Side-chain changes at a nanobody interface with CutA

A proline, its rigid nonpolar ring set in a loop just beyond the end of a helix, was the most distinctive residue of the site studied here. The target was the divalent-cation tolerance protein CutA from Hyphomicrobiales, and the binder was a 112-residue nanobody. All structures and binding outcomes below were computed, and none was measured.

Target sequence: MELMQDESPDRLVCVQVTYADAKLARAVAKEIVEKRLAACVHQVRISSTYVWEGKVEEEAEHLLTAKTTMLRARDLETFIRANHPYDEPEFLVLPADAASEGYAKWVRESVA

Starting nanobody sequence: EVQLVESGGGLVQAGGSLRLSCVASGILVSKSNLAWYRQPPGNERDWVATIFPEGTLYADSVKGRFTVSRDNAKNTLYLQMNSLEPEDTATYYCWDDKNKIWGQGTLVTVSS

The predicted pose of the binder on its target:
């Protein structure tokens, strides 16, 4: 197990972003991996509850979780902002406290 | 008031080409992330492509055959469809996810 340093450019992070359309989300996930912005992208169908224009809304959405590094997360944000239907898309960076050494190596090499 | 109006649909033989237009009002096509969807007879709407500032993402089924472009002077989005197959038969819609606006649709029929 490797313990991760805060603010290190090669620290592993998960990045979360959501899309309303499953096939668009899949196409985005493919581009992310092909452009080496992430080693892996998980796609999960989710149920979202939120307030919009004063009303509680419930919607089916698709959550992408990208496995990447802190440094590449900046490039990934640029890509997502340029390739998202919303002006202000959900974009959360969740830094890892630790990862297995083999997995961390693989992620870093995949986005190099 | 945002409105999207599709045109250019019709009957075309398999292997042929067709160009659809989506004329926008109330938004600038140059600054919008617009999408094409299609609804095959008896089926749900299916994502075809979305144009973004840095490029266009396509569904796997149309990649390499369909091309999205803009004409900013005419505030119009185009869908160029080449190598058409009977499975491309559908009503095609322009979609603005930000404003949640659909066009009225234009029917494309591809004969074998």
């Amino acid at each position: 197990m490797e313990l991760m340093q805060d603010e290190s450019p090669d620290r592993l992070v998960c990045v979360q972003v959501t899309y309303a359309d499953a096939k668009l989300a899949r196409a985005v996930a493919k581009e992310i991996v092909e452009k080496r912005l992430a080693a892996c992208v998980h796609q999960v169908r989710i149920s979202s509850t939120y307030v919009w224009e004063g009303k509680v809304e419930e919607e089916a959405e698709h959550l992408l979780t990208a496995k990447t590094t802190m440094l590449r997360a900046r490039d990934l944000e640029t890509f997502i902002r340029a390739n998202h239907p919303y002006d202000e898309p959900e974009f959360l960076v969740l830094p890892a406290d630790a990862a297995s050494e083999g997995y961390a190596k693989w992620v870093r090499e995949s986005v190099a | 008031e945002v409105q999207l109006v599709e045109s250019g649909g019709g009957l075309v033989q398999a292997g042929g080409s067709l160009r659809l237009s989506c004329v926008a009002s109330g938004i600038l096509v140059s600054k919008s992330n617009l999408a094409w969807y299609r609804q095959p007879p008896g089926n749900e709407r299916d994502w075809v492509a979305t144009i973004f500032p840095e490029g266009t993402l396509y569904a796997d089924s149309v990649k390499g055959r369909f091309t999205v472009s803009r004409d900013n002077a005419k505030n119009t989005l185009y869908l160029q469809m080449n190598s058409l197959e009977p499975e491309d038969t559908a009503t095609y819609y322009c979609w603005d996810d930000k404003n949640k606006i659909w066009g009225q649709g234009t029917l494309v029929t591809v004969s074998s």

Residues were numbered sequentially along each chain, rather than by an antibody convention. In the starting model, the nanobody's CDR loops met the target's proline, P85, along with nearby loop residues and the helical positions L24, V28, E31 and A82. Framework residues Y37, D46, W47 and D60 engaged the target between D21 and K30. Each mutant carried one change to the nanobody and was compared with the best design so far.

1. With L57V, predicted binding dropped sharply. The leucine, in CDR2, had rested against target L24, V28 and E31, whereas the valine mutant could not be placed on the target with confidence. Valine is shorter and branches next to the backbone, so it may have been unable to reach the helical surface that leucine covered. The change was not kept.

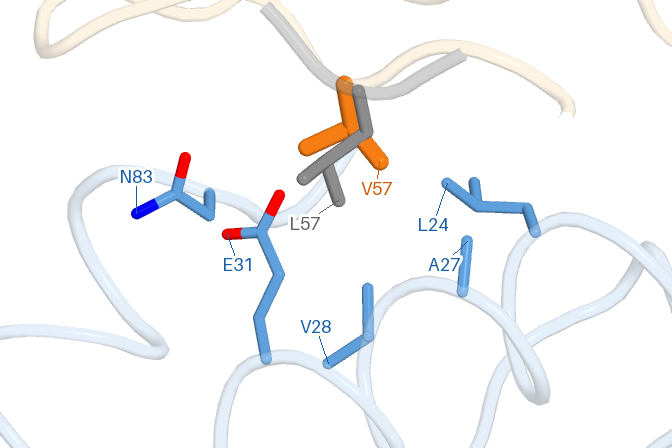
L57V beside target L24, V28 and E31, with the old side chain in gray, the new one in orange and target residues in blue. Dashes in these pictures mark polar contacts in a single prediction; the text goes by what most predictions agree on, which may be fewer bonds.

2. The K98Y mutant was predicted to bind more weakly than the best design so far, still the starting nanobody. The CDR3 lysine had lain against target D87 and formed a salt bridge with it, while tyrosine only grazed target P85 and D87. Binder F52 also lost its contact with P85. The neutral ring apparently offered too little in exchange, and lysine stayed.

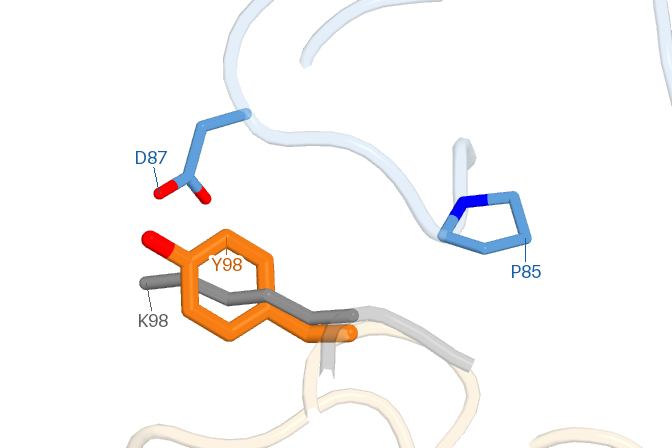
K98Y with target P85 and D87.

3. The T50I mutant probably bound far worse, according to the prediction. Threonine, in CDR2, had only brushed target L24, and isoleucine settled against both L24 and P85. Added nonpolar contact is often favorable, so the contacts did not explain this result. One possibility was that the larger side chain crowded the fit of its neighbors. The change was discarded.

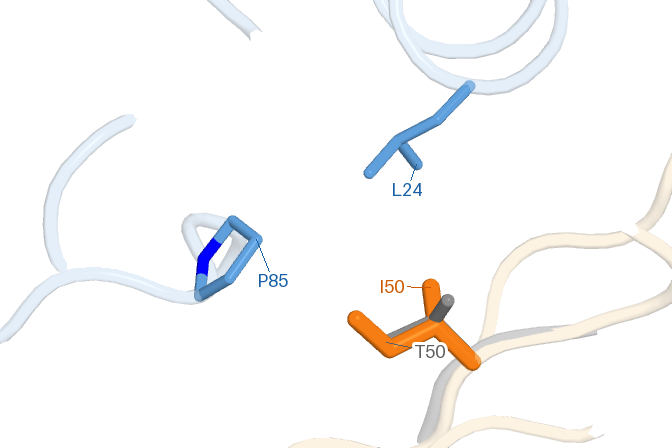
T50I with target L24 and P85.

4. Introducing K98F was expected to weaken binding. Phenylalanine remained against target D87 but could not form the lysine's salt bridge, and binder F52 again came away from target P85. Both aromatic replacements thus shared the same losses, although neither showed which loss mattered more. Lysine was retained.

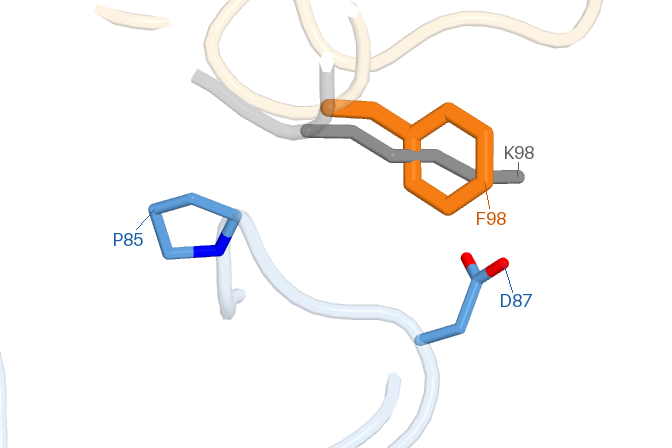
K98F with target P85 and D87.

5. For the N33D mutant, the modelled interface bound far worse. The CDR1 asparagine had formed a hydrogen bond with the backbone of target H84, and no reliable binding arrangement emerged with aspartate. The two residues are nearly the same shape, but aspartate is negatively charged and lacks the amide's hydrogen-bond donor, which probably made it a poor partner for backbone carbonyls. Asparagine stayed.

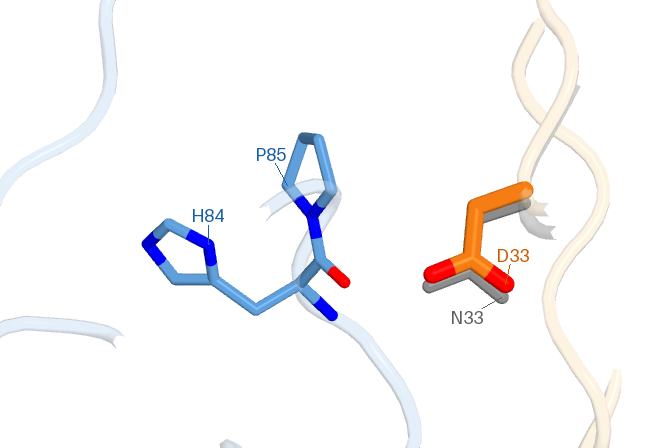
N33D with target H84 and P85.

6. Predicted binding fell with T50E. Like threonine, glutamate made only glancing contact with target L24, and it also skimmed P85, while binder F52 lost contact with target A82. A charge has little to gain beside these nonpolar residues. Because isoleucine had also fared badly, however, limited room for a larger side chain was the simpler inference, and threonine was kept.

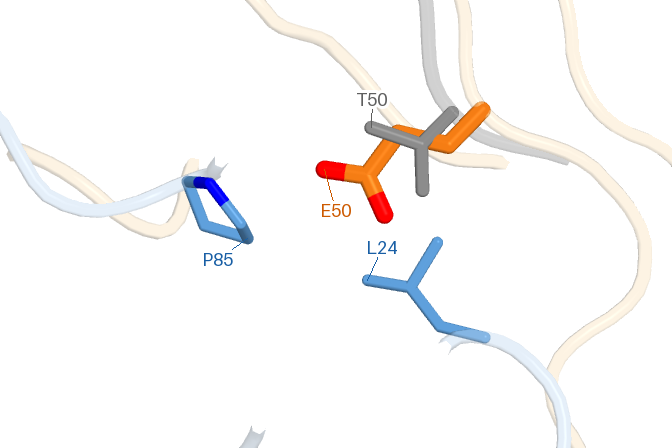
T50E with target L24 and P85.

7. The computed binding of the L57R mutant was much weaker than that of the starting design. In place of leucine's contacts with target L24, V28 and E31, the model gave no dependable orientation for the nanobody. Arginine might in principle have paired with E31, but its charged tip was probably ill suited to the nonpolar surface of L24 and V28. Leucine remained.

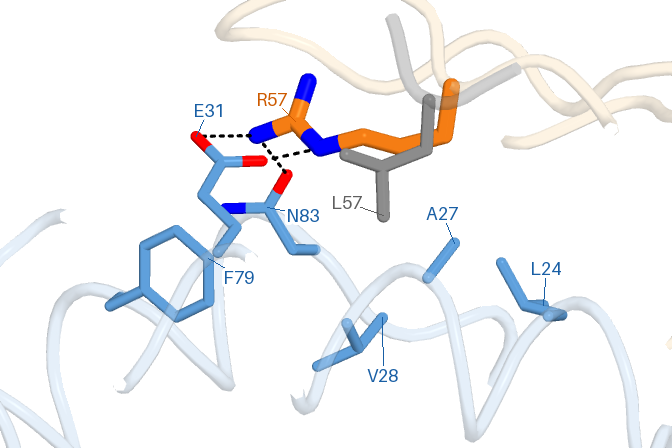
L57R with target L24, V28 and E31.

8. The F52Q mutant was judged likely to bind much worse. This CDR2 phenylalanine had spanned target L24, A82, N83, H84 and P85, linking helix and loop, and with glutamine the position of the nanobody became uncertain. A flexible polar side chain presumably could not replace the broad nonpolar face of the ring. The change was dropped.

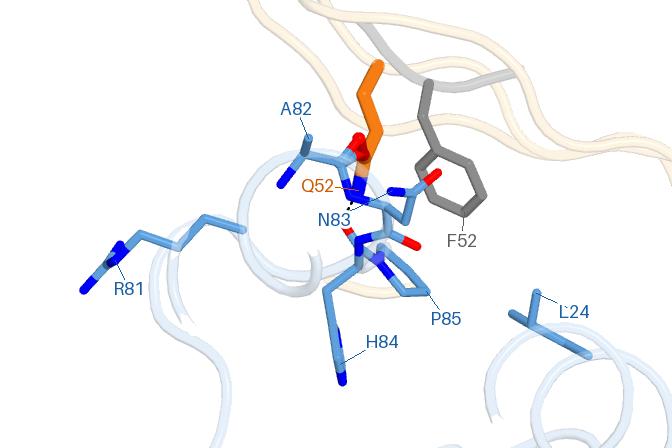
F52Q with target L24 and residues A82 to P85.

9. Adding P53K was predicted to tighten binding. Proline and lysine at this CDR2 position both made only marginal contact with target A82, so direct contacts did not account for the gain. Proline restricts the backbone, and removing it may have let the loop settle differently. The mutant became the best design so far, and P53K was carried forward.

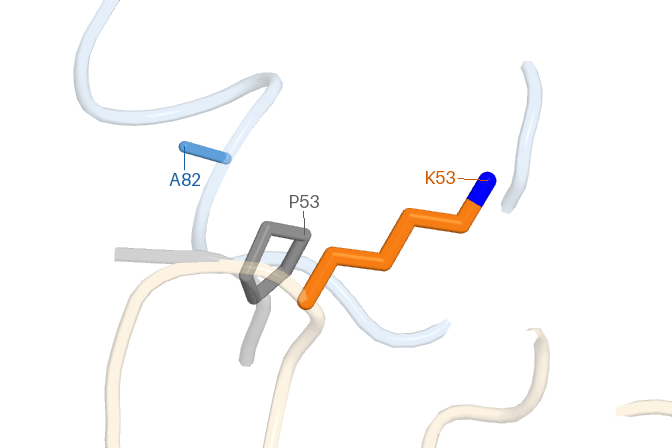
P53K with target A82.

10. With F52Y, the interface was computed to bind worse. In the P53K design, phenylalanine lay against target N83, H84 and P85, whereas tyrosine shifted to A82 and N83. Binder N33 lost its hydrogen bonds to the backbone of target H84 and P85, as well as its close fit against P85, and bonded to the backbone of A82 instead. Binder L57 gained contact with target N83. The added hydroxyl appeared to disturb the fit around the target loop, and the change was not adopted.

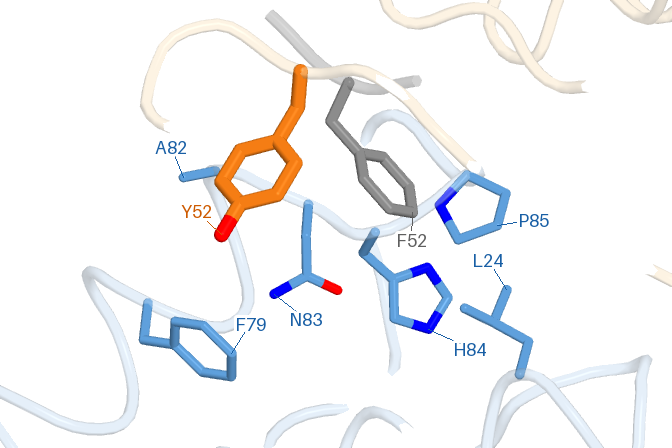
F52Y with target A82, N83, H84 and P85.

11. Predicted binding stayed about level with D97S. The CDR3 aspartate had sat against target P85, which the shorter serine scarcely reached. Aspartate's charge therefore seemed to bring little net benefit beside the proline ring, or its removal offset the reduced contact. The P53K design remained the best so far.

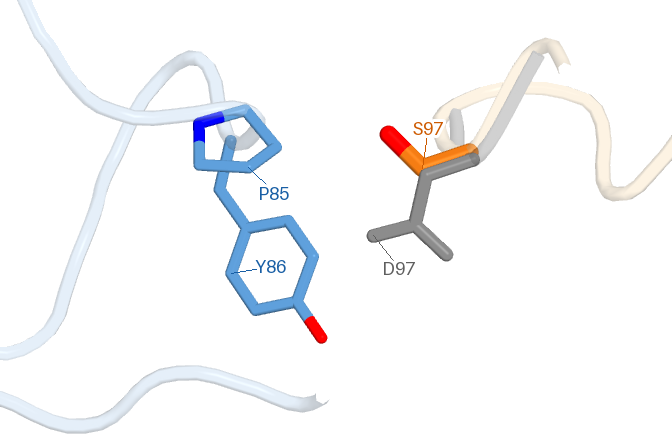
D97S with target P85 and Y86.

12. The G55S mutant was predicted to bind more strongly than the best design so far. Glycine, in CDR2, had made no consistent contact with the target, while serine formed a hydrogen bond with target N83. A small hydroxyl group can meet an asparagine without adding much bulk, which plausibly explained the gain. The design carried forward was P53K+G55S.

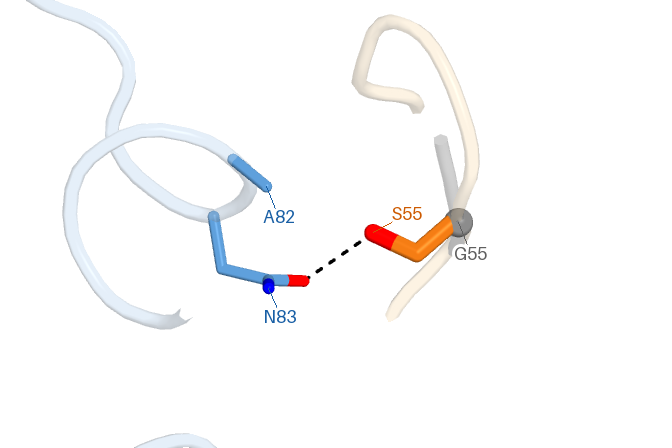
G55S with target A82 and N83.

13. The D97Y mutant probably bound better, on the computed estimate. Tyrosine lay against target P85, as aspartate had, and the salt bridge from binder K98 to target D87 disappeared. Aromatic rings stack favorably on proline, so the gain may have come from a better-matched surface that serine could not supply. The salt bridge was evidently dispensable in this setting. P53K+G55S+D97Y became the best design so far.

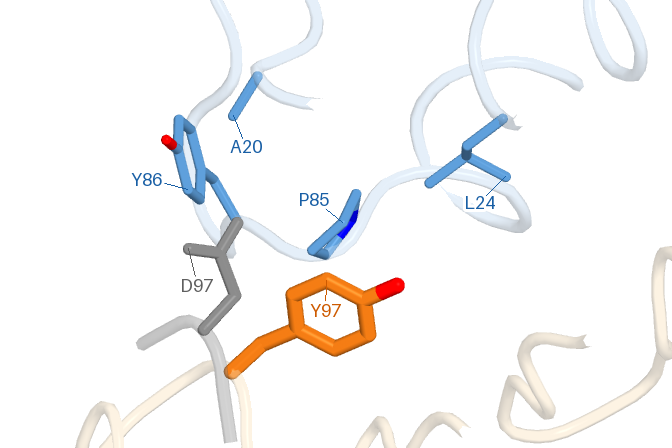
D97Y with target L24, P85 and Y86.

14. Introducing N33F was expected to make binding far weaker. Phenylalanine pressed against target H84 and P85 but gave up asparagine's hydrogen bonds to their backbone, and a new contact between binder F52 and target L24 did not compensate. Together with N33D, this suggested that the position needed a compact, neutral hydrogen-bonding group. Asparagine was retained.

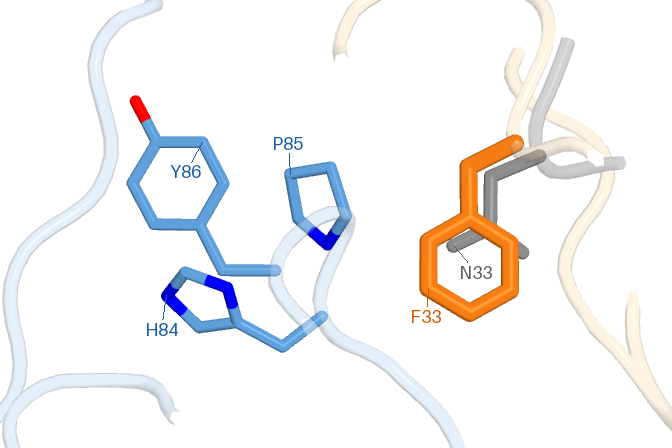
N33F with target H84 and P85.

15. For the L57Y mutant, the modelled interface bound about as well as before. Tyrosine preserved leucine's contacts with target L24, V28 and E31, extended to A27 and N83, and formed hydrogen bonds with E31 and N83. Binder T50 drew closer to target L24, while binder D46 fitted less closely against target K23. Unlike valine or arginine, tyrosine combined reach with an uncharged, largely nonpolar body, which may explain why it was tolerated. Its extra contacts brought no clear advantage, and leucine stayed.

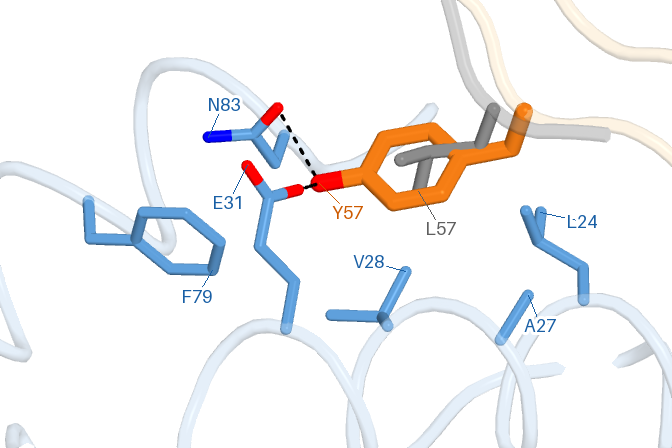
L57Y with target L24, A27, V28, E31 and N83.

16. When F52Y was made in the P53K+G55S+D97Y design, predicted binding fell steeply. This time tyrosine kept the contacts with target N83, H84 and P85, added A82, and formed a hydrogen bond with the backbone of N83. Binder E54 also came against target A82. These contacts did not explain the decline, but the poorer outcome in both backgrounds suggested that the hydroxyl was hard to accommodate here. Phenylalanine was kept.

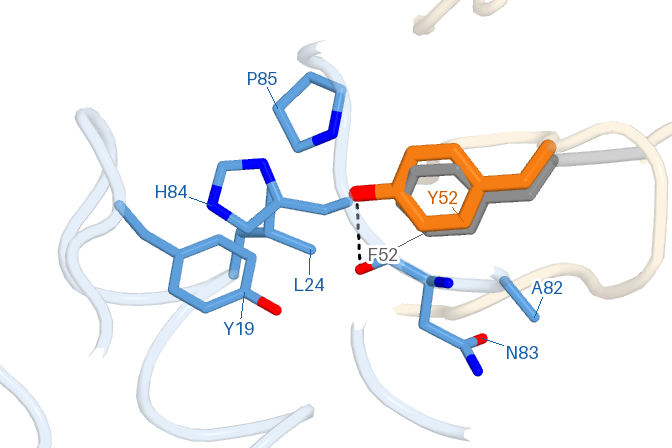
F52Y with target A82, N83, H84 and P85.

The best design overall was P53K+G55S+D97Y. It was predicted to bind far better than the starting nanobody, and its interface was modelled with confidence.

Final nanobody sequence: EVQLVESGGGLVQAGGSLRLSCVASGILVSKSNLAWYRQPPGNERDWVATIFKESTLYADSVKGRFTVSRDNAKNTLYLQMNSLEPEDTATYYCWDYKNKIWGQGTLVTVSS

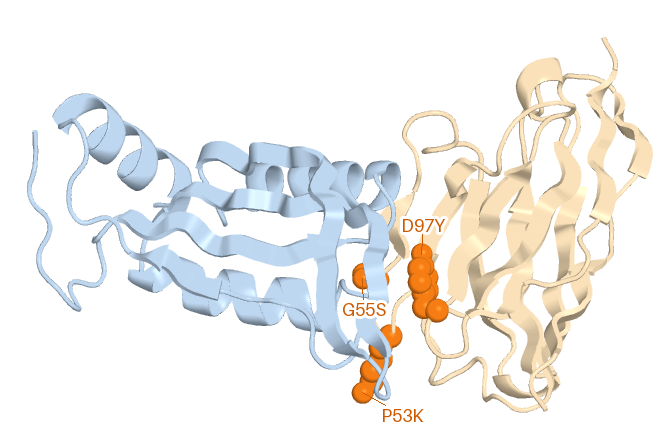
The whole final complex, with the target in pale blue, the nanobody in pale orange and the side chains that differ from the start as orange spheres.

Taken together, the predictions favored a binder that met the target's N83, H84 and P85 with closely matched chemistry: asparagine at binder position 33 to bond with the backbone, phenylalanine at 52 to cover the loop, serine at 55 to bond with N83, and tyrosine at 97 against the proline. Over target L24, V28 and E31, they favored an uncharged side chain with sufficient reach at binder position 57, either leucine or tyrosine. Lysine was preferred to proline at 53, for reasons that remained unclear. The framework contacts of Y37 with target D21, D46 with K23, W47 with the start of the helix, and D60 with K30 persisted in the final model but were never varied.

The predictions disfavored aspartate or phenylalanine at binder position 33, larger side chains at 50, glutamine or tyrosine at 52, and valine or arginine at 57. Aromatic residues at 98 were also unfavorable in the starting design, although the final one did without the lysine's salt bridge. Additional contacts alone were a poor guide to predicted binding, and the favored design gained through changes beside the target loop that left N33, F52 and L57 in place.